# Mutating a nanobody against a mercuric ion binding protein

## The starting design

The starting design was a nanobody (VHH) of 122 residues, modelled against a mercuric ion binding protein from Aquisalimonas. It met the target with a broad face built from framework residues and two of its complementarity-determining regions, CDR2 and CDR3.

Target sequence: MKTFTTNAVLATLIGLSWAAAAQGAERTVTLEVEGMTCVTCPYMVEQSLKGVDGVVDASASMETGTAEVTFDDKRAEVEALTSATANAGFPSRVHE

Starting nanobody sequence: QVQLQESGGGSVQAGGSLKLSCAASGRSISVYPMGWFRQAPGQDREFVATIDIDGSTYYADSVKGRFTISRDNAKNTGYLQMNSLKPEDTAVYYCAAEITDDDGSGPPQMYWGQGTQVTVSS

Co-folded model of the target and the binder:
Amino acid sequence: MKTFTTNAVLATLIGLSWAAAAQGAERTVTLEVEGMTCVTCPYMVEQSLKGVDGVVDASASMETGTAEVTFDDKRAEVEALTSATANAGFPSRVHE
Amino acid sequence: QVQLQESGGGSVQAGGSLKLSCAASGRSISVYPMGWFRQAPGQDREFVATIDIDGSTYYADSVKGRFTISRDNAKNTGYLQMNSLKPEDTAVYYCAAEITDDDGSGPPQMYWGQGTQVTVSS
Repeated sequence: MKTFTTNAVLATLIGLSWAAAAQGAERTVTLEVEGMTCVTCPYMVEQSLKGVDGVVDASASMETGTAEVTFDDKRAEVEALTSATANAGFPSRVHE
Repeated sequence: QVQLQESGGGSVQAGGSLKLSCAASGRSISVYPMGWFRQAPGQDREFVATIDIDGSTYYADSVKGRFTISRDNAKNTGYLQMNSLKPEDTAVYYCAAEITDDDGSGPPQMYWGQGTQVTVSS
């Protein structure tokens, strides 16, 4: 009976469980993005954001002039996101 | 001036395929960037794929490997081949073109088709 409960399983479960919790929180922000007036513009904005270390996903909408960005807030800061789009030619700011 | 008309939408089961067409009139699409966008209910219109004048193609991550954008310059028609369709691909699909030299006018303008419905059921 005790062999089911006592062996390396507990140590590995603890390691696996808290390893997921060791990551930063995933945070989603919306950026107001200027200049998305071309068919390829949303792609370029999304790629600029995805190039930032810690970004999980980015989705740009030229219809609303916004991008939604999901990122690990331990690895990326909002300033890095707005700098990335600006460097690609698309100034942005956090939508409040 | 430029008119875009989509066709080829419809209903398919998950895993199925559809090929969308975008027929252009007024201008040749071979000299302009064109793309496909989609809008699901309650969502913003999102980028799907684009083909640049040099033939370079770009895809949203959600469709990469499953969708292929192309064009046939002789028919003045763009295409979106959609394979391995998922329920998440259900949307109205829009063709778009970026026309930059509208008879010496100002900045580039976007032209949109009317949209074609794609429904993917499980």

All structures and binding outcomes here were computed, and none was measured in an experiment. Residues are numbered sequentially along each chain, without an antibody numbering scheme.

The site comprised two target loops and a helix. On the first loop, target C38 and V39 lay against the binder's CDR3 residues E98 and M110. On the second, target M62 met binder M110 and W112. Framework residue F37 spanned the site, touching target V39, P42 and M62. Along the helix, binder T50 formed a hydrogen bond with target T40, binder Y58 covered T40 and Y43, and binder F47 also leaned on Y43.

Polar framework contacts flanked this patch. Binder D61 formed a salt bridge with target K50, and binder R45 made a backbone hydrogen bond to target E63. Binder D44 rested on target S61, close to the like charge of E63.

At each step, mutations were made in the best design so far, called the parent, and the variant was compared with it.

## Step 1: E98D/M110I

The CDR3 pair E98D/M110I was a winner for predicted binding, by a large margin. Aspartate is one methylene shorter than glutamate and carries the same charge. D98 kept the contacts with target C38 and V39 and added a hydrogen bond to the V39 backbone. I110 still touched target C38 and M62 but exchanged V39 for T37.

The new hydrogen bond plausibly anchored CDR3 to the target loop, although the two mutations could not be credited separately. This variant became the parent.

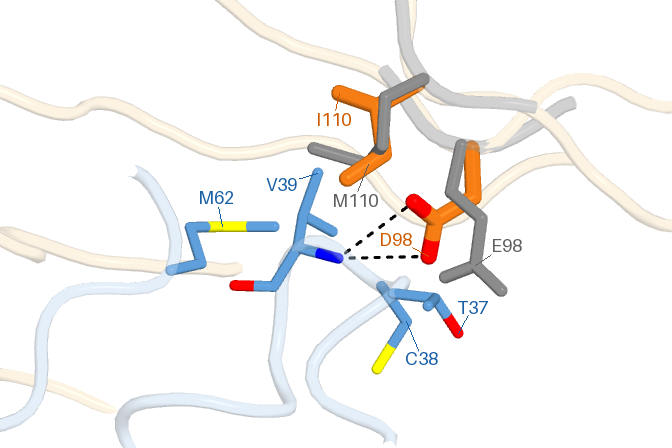
E98D/M110I beside target T37, C38, V39 and M62, with old side chains in gray, new ones in orange and target residues in blue. These views use one predicted model apiece and draw its polar contacts as dashes; a bond that most other predictions lack is treated as absent in the text.

## Step 2: A97G/D98S

The predicted affinity of A97G/D98S trailed that of the parent. Binder residue 97 only grazed target V39, whether alanine or glycine. S98 retained both the packing against target C38 and V39 and the backbone hydrogen bond, so the contacts did not explain the decline. Glycine may have loosened CDR3, or the aspartate's charge may have mattered. The parent was kept.

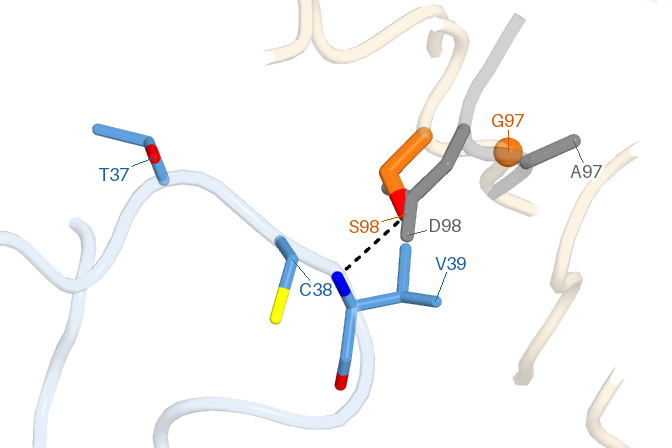
A97G/D98S beside target T37, C38 and V39.

## Step 3: I110F

The I110F mutant was expected to bind far less avidly than the parent. Phenylalanine touched target C38, V39 and M62, where isoleucine had touched T37, C38 and M62. In the framework, D44 lost the hydrogen bonds it made to target S61 and T64 in the parent. Binder R45 lost its backbone hydrogen bond to target E63, though it gained a salt bridge there.

A rigid ring at 110 may have shifted the nanobody enough to disturb this polar edge. The mutation was discarded.

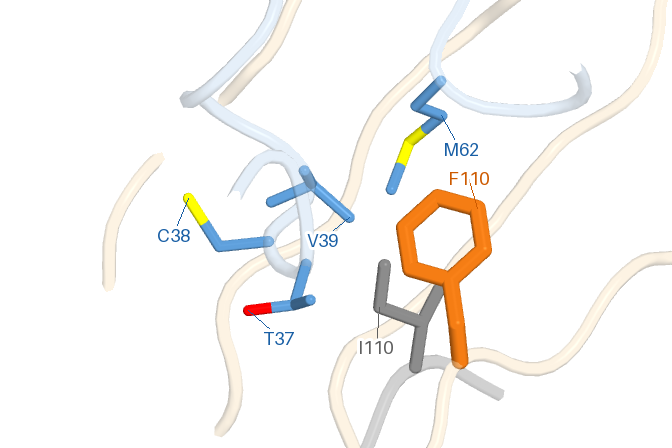
I110F beside target T37, C38, V39 and M62.

## Step 4: P33F/T50K

Benchmarked against the parent, P33F/T50K ranked far lower for predicted binding. In the parent, P33 of CDR1 had brushed target V39, while T50 had packed against V39 and hydrogen-bonded to T40. The variant could not be placed reliably on the target, so its contacts were unknown. Both replacements were much larger, making crowding a reasonable guess, but neither could be blamed alone. Neither was kept.

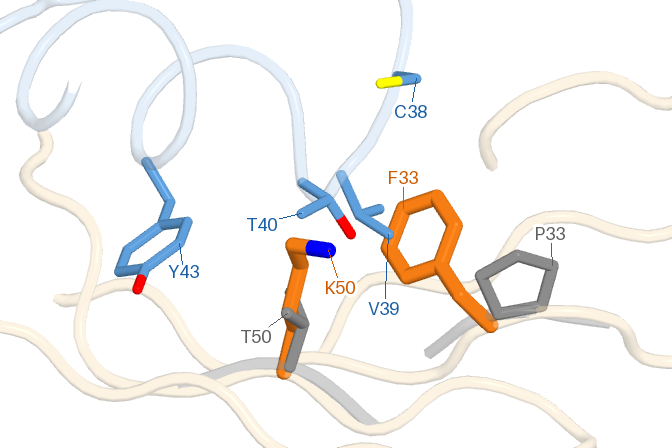
P33F/T50K laid onto the parent's pose, with target C38, V39, T40 and Y43.

## Step 5: T50L/Y59R

According to the prediction, the CDR2 variant T50L/Y59R bound far worse than the parent. Leucine lay against target T40 and Y43, but it had no hydroxyl to continue threonine's hydrogen bond to T40. Binder residue 59 made only glancing contact with target Y43 before and after. The missing hydrogen bond was the more visible explanation, although the arginine could also have contributed. The parent stood.

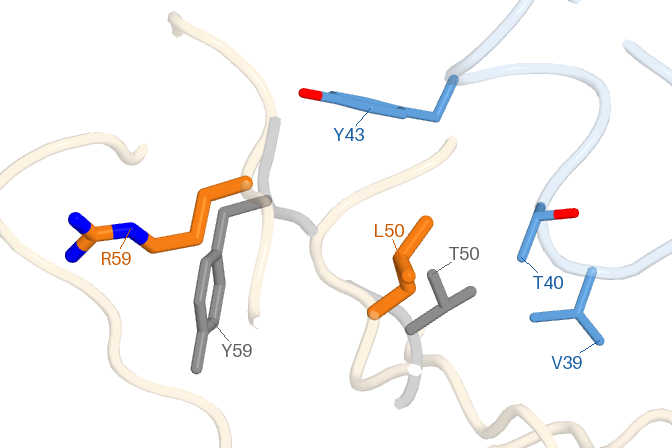
T50L/Y59R beside target V39, T40 and Y43.

## Step 6: T50S/A96D

T50S/A96D was a heavy loser for predicted binding. No dependable model of the complex emerged. Serine preserved the hydroxyl that binder T50 had offered target T40, whereas aspartate put a charge where A96 of CDR3 had lightly touched the nonpolar target V39. A96D was chemically the harsher mutation, but this step alone could not separate the two. The pair was dropped.

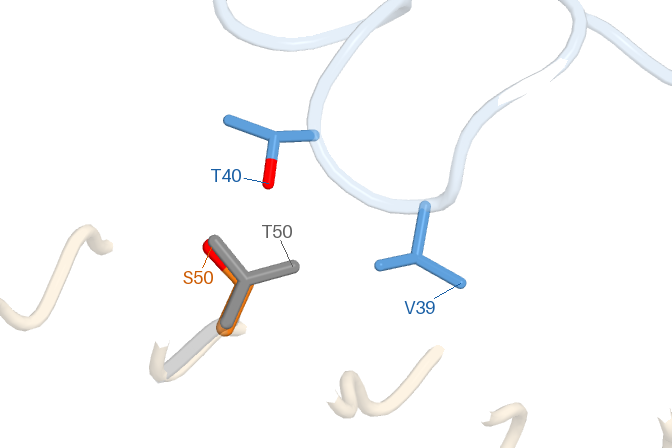
T50S, with the variant laid onto the parent's pose beside target V39 and T40.

## Step 7: Y58L

The computed affinity of Y58L fell below that of the parent. The CDR2 tyrosine had covered both T40 and Y43 on the target helix, and leucine reached only Y43. The hydrogen bond from binder T50 to target T40 also disappeared. This suggested that the broad ring both supplied packing and helped hold its neighbour in position. Tyrosine was retained.

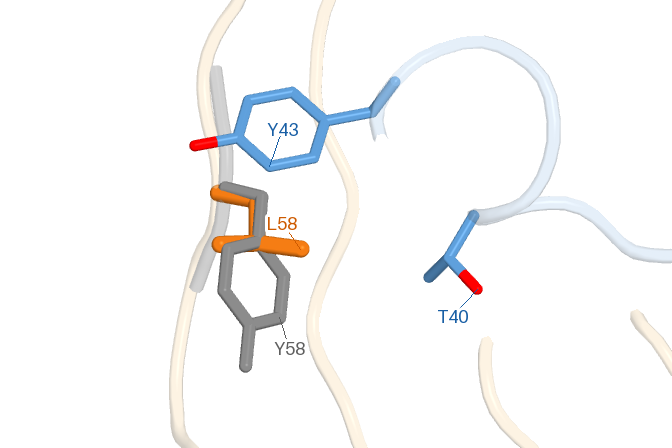
Y58L beside target T40 and Y43.

## Step 8: Y58D

The Y58D mutant was predicted to bind much less avidly than the parent. Aspartate touched target Y43 and even formed a hydrogen bond with it. As with leucine, however, both the packing against target T40 and binder T50's hydrogen bond to it were lost. A new polar contact apparently could not replace the aromatic surface, and stripping water from a carboxylate may have added a further cost. The parent was unchanged.

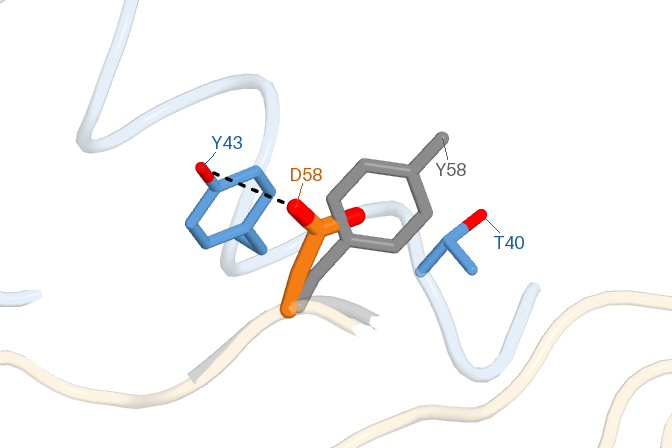
Y58D beside target T40 and Y43.

## Step 9: T50S

Set against the parent, T50S ranked higher for predicted binding. Serine kept the hydrogen bond to target T40 and gave up threonine's packing against V39. Less contact was thus no handicap, perhaps because the hydroxyl could settle more comfortably without the adjacent methyl group.

Since step 6 had used the same parent, this result also implicated A96D in that loss. The new parent carried T50S/E98D/M110I.

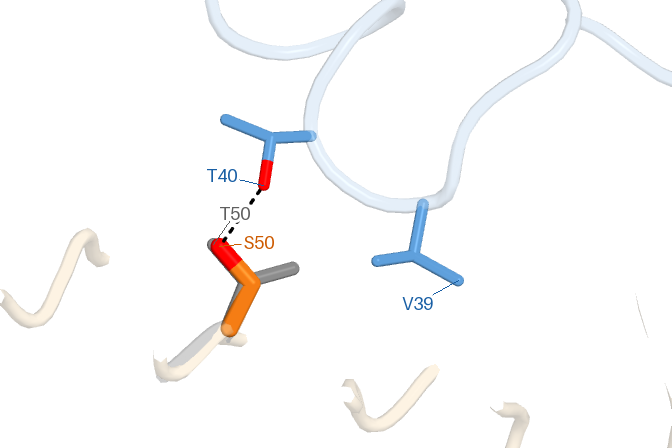
T50S beside target V39 and T40.

## Step 10: S50P

In the prediction, S50P bound worse than the parent. Proline pressed against target V39 and T40 but lacked serine's hydrogen bond. Binder F47 gained contacts with target P42 and E46, binder Y58 lost target T40, and binder D61 came near the like charge of target D57. The extra packing seemingly failed to offset these costs, and serine stayed.

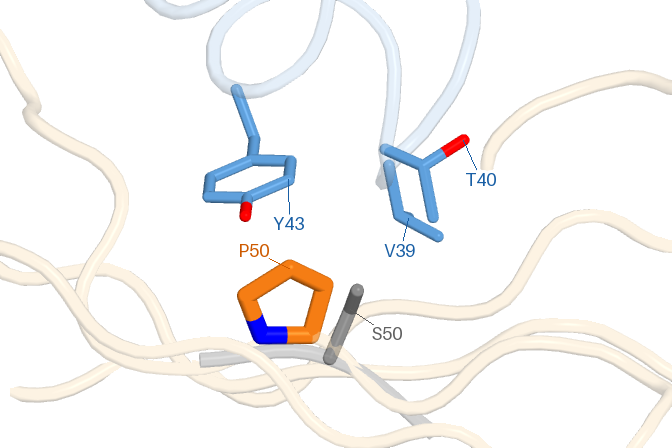
S50P beside target V39, T40 and Y43.

## Step 11: A96M/I110T

A96M/I110T lost to the parent by a wide margin in predicted binding. Its position on the target was too uncertain to assign contacts. Methionine may have been too large for a site where alanine had just reached target V39. Threonine may also have weakened the largely nonpolar contact that I110 had made with target T37, C38 and M62. Both mutations were set aside.

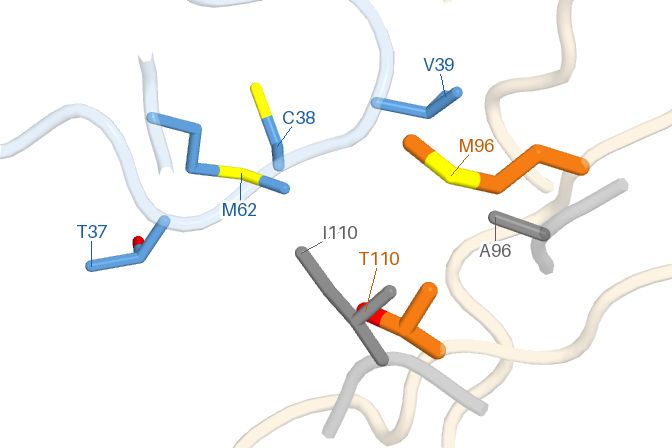
A96M/I110T with target T37, C38, V39 and M62.

## Step 12: S50N/I110M

The modelled affinity of S50N/I110M lagged far behind that of the parent. N50 still hydrogen-bonded to target T40 and now packed against V39 and T40. M110 resumed its original contacts with target C38, V39 and M62, leaving T37.

As with S50P, binder F47 gained target P42 while binder Y58 lost T40. The recurrence hinted that a bulkier residue at 50 had displaced CDR2, although two mutations were in play. The parent was kept.

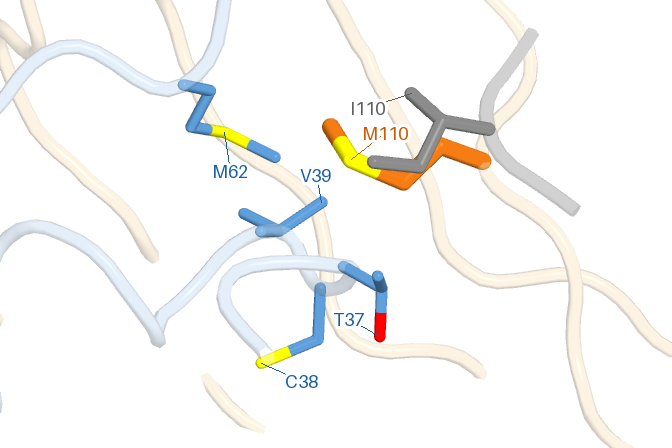
I110M beside target T37, C38, V39 and M62.

## Step 13: D98L

The D98L mutant was expected to bind far more weakly than the parent. It yielded no trustworthy bound arrangement. Leucine resembles aspartate in shape, but its side chain cannot hydrogen-bond to the backbone of target V39. The result suggested that position 98 needed a polar group despite the hydrophobic side chains nearby. Aspartate was retained.

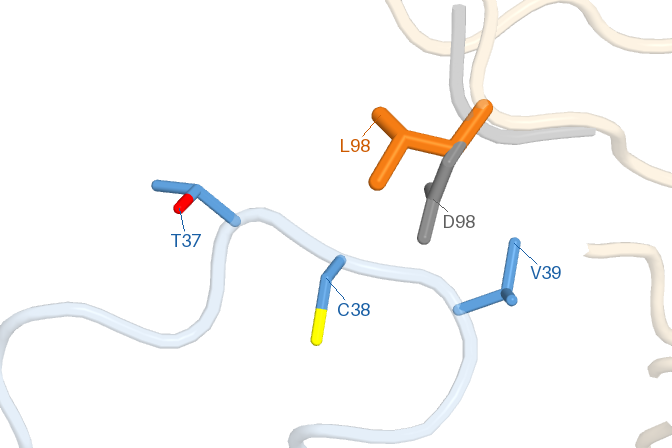
D98L laid onto the parent's pose, with target T37, C38 and V39.

## Step 14: P33V/I110M

Compared with the parent, P33V/I110M ranked higher for predicted binding. Valine in CDR1 packed against target V39, which proline had only skimmed. M110 again exchanged target T37 for V39 while keeping C38 and M62. Binder D44 lost its hydrogen bond to target T64.

Enclosing V39 more fully probably outweighed that loss, though neither mutation was tested alone. Because I110M appeared both here and in step 12, S50N became the likelier cause of that earlier decline. This variant became the parent.

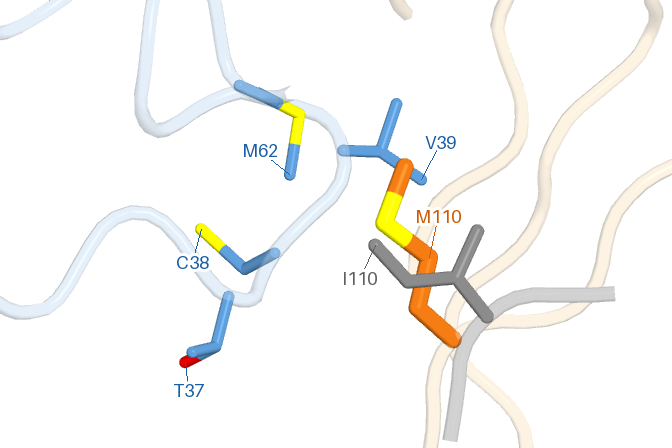
I110M with target residues T37, C38, V39 and M62.

## Step 15: A97W

According to the prediction, A97W bound far worse than the parent. Alanine had made only marginal contact with target V39, and the tryptophan variant could not be positioned with confidence. The large ring may have distorted CDR3 or obstructed the target, since a residue with little contact does not necessarily border empty space. Alanine stayed.

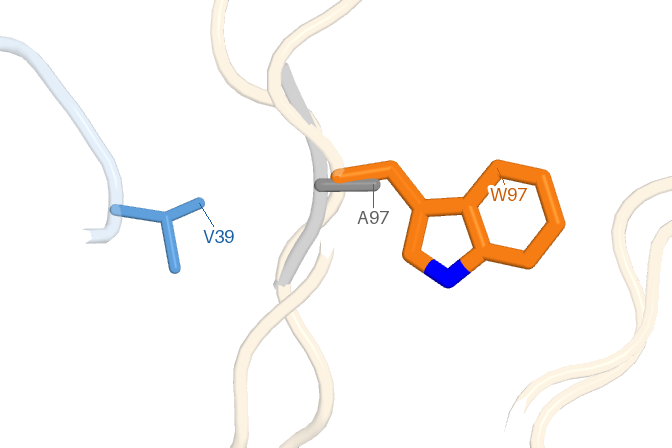
A97W laid onto the parent's pose, with target V39.

## Step 16: V33A/S50T

V33A/S50T was a loser for predicted binding. Alanine only grazed target V39 and T40, giving up valine's packing against V39. T50 kept the hydrogen bond to target T40 and added packing against it. The decline agreed with the preference for serine in step 9 and with a useful role for V33, but their shares could not be separated. The parent was retained.

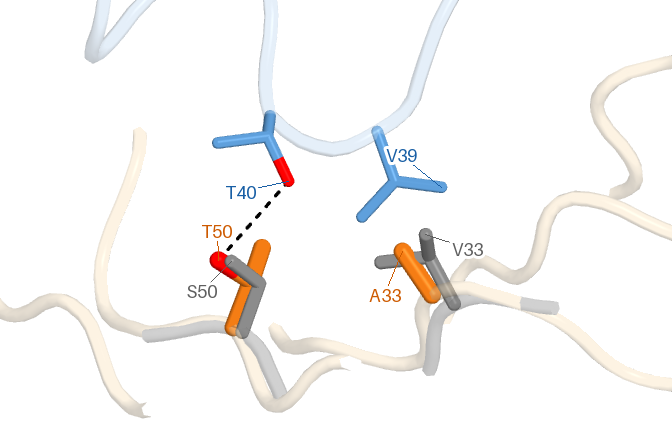
V33A/S50T beside target V39 and T40.

## The final design

The best design was the variant from step 14, whose predicted binding far exceeded that of the start and whose interface was modelled with confidence. It carried P33V/T50S/E98D, position 110 having returned to methionine.

Final nanobody sequence: QVQLQESGGGSVQAGGSLKLSCAASGRSISVYVMGWFRQAPGQDREFVASIDIDGSTYYADSVKGRFTISRDNAKNTGYLQMNSLKPEDTAVYYCAADITDDDGSGPPQMYWGQGTQVTVSS

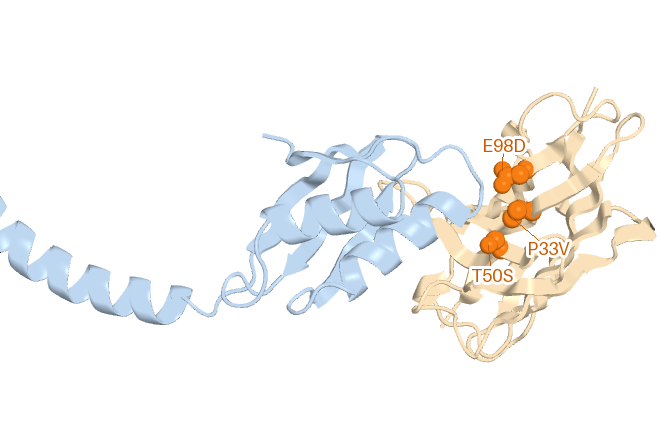
The whole final complex, with the target in pale blue, the binder in pale orange and the side chains of P33V/T50S/E98D as orange spheres.

## What this target wants from a binder

The predictions favored a snug hydrophobic surround for target V39 and M62, with binder V33, F37 and M110 meeting V39 and the latter two also meeting M62. Methionine and isoleucine at 110 both appeared in improved designs. Along the target helix, tyrosine was preferred at binder position 58, where it covered T40 and joined binder F47 against Y43.

They also favored short polar side chains at two binder positions: serine at 50, bonded to target T40, and aspartate at 98, bonded to the backbone of target V39. At the edges, binder D44, R45 and D61 paired with target S61, E63 and K50 respectively, although these framework residues were never mutated.

The predictions argued against phenylalanine at 110, tryptophan at 97, leucine at 98, proline at 50, aspartate at 96 and loss of the ring at 58. Less certainly, because the mutations came in pairs, they also disfavored larger residues at 50 and 96, and phenylalanine or alanine at 33. Overall, they rewarded modest changes in size that preserved the hydrogen bonds to target V39 and T40.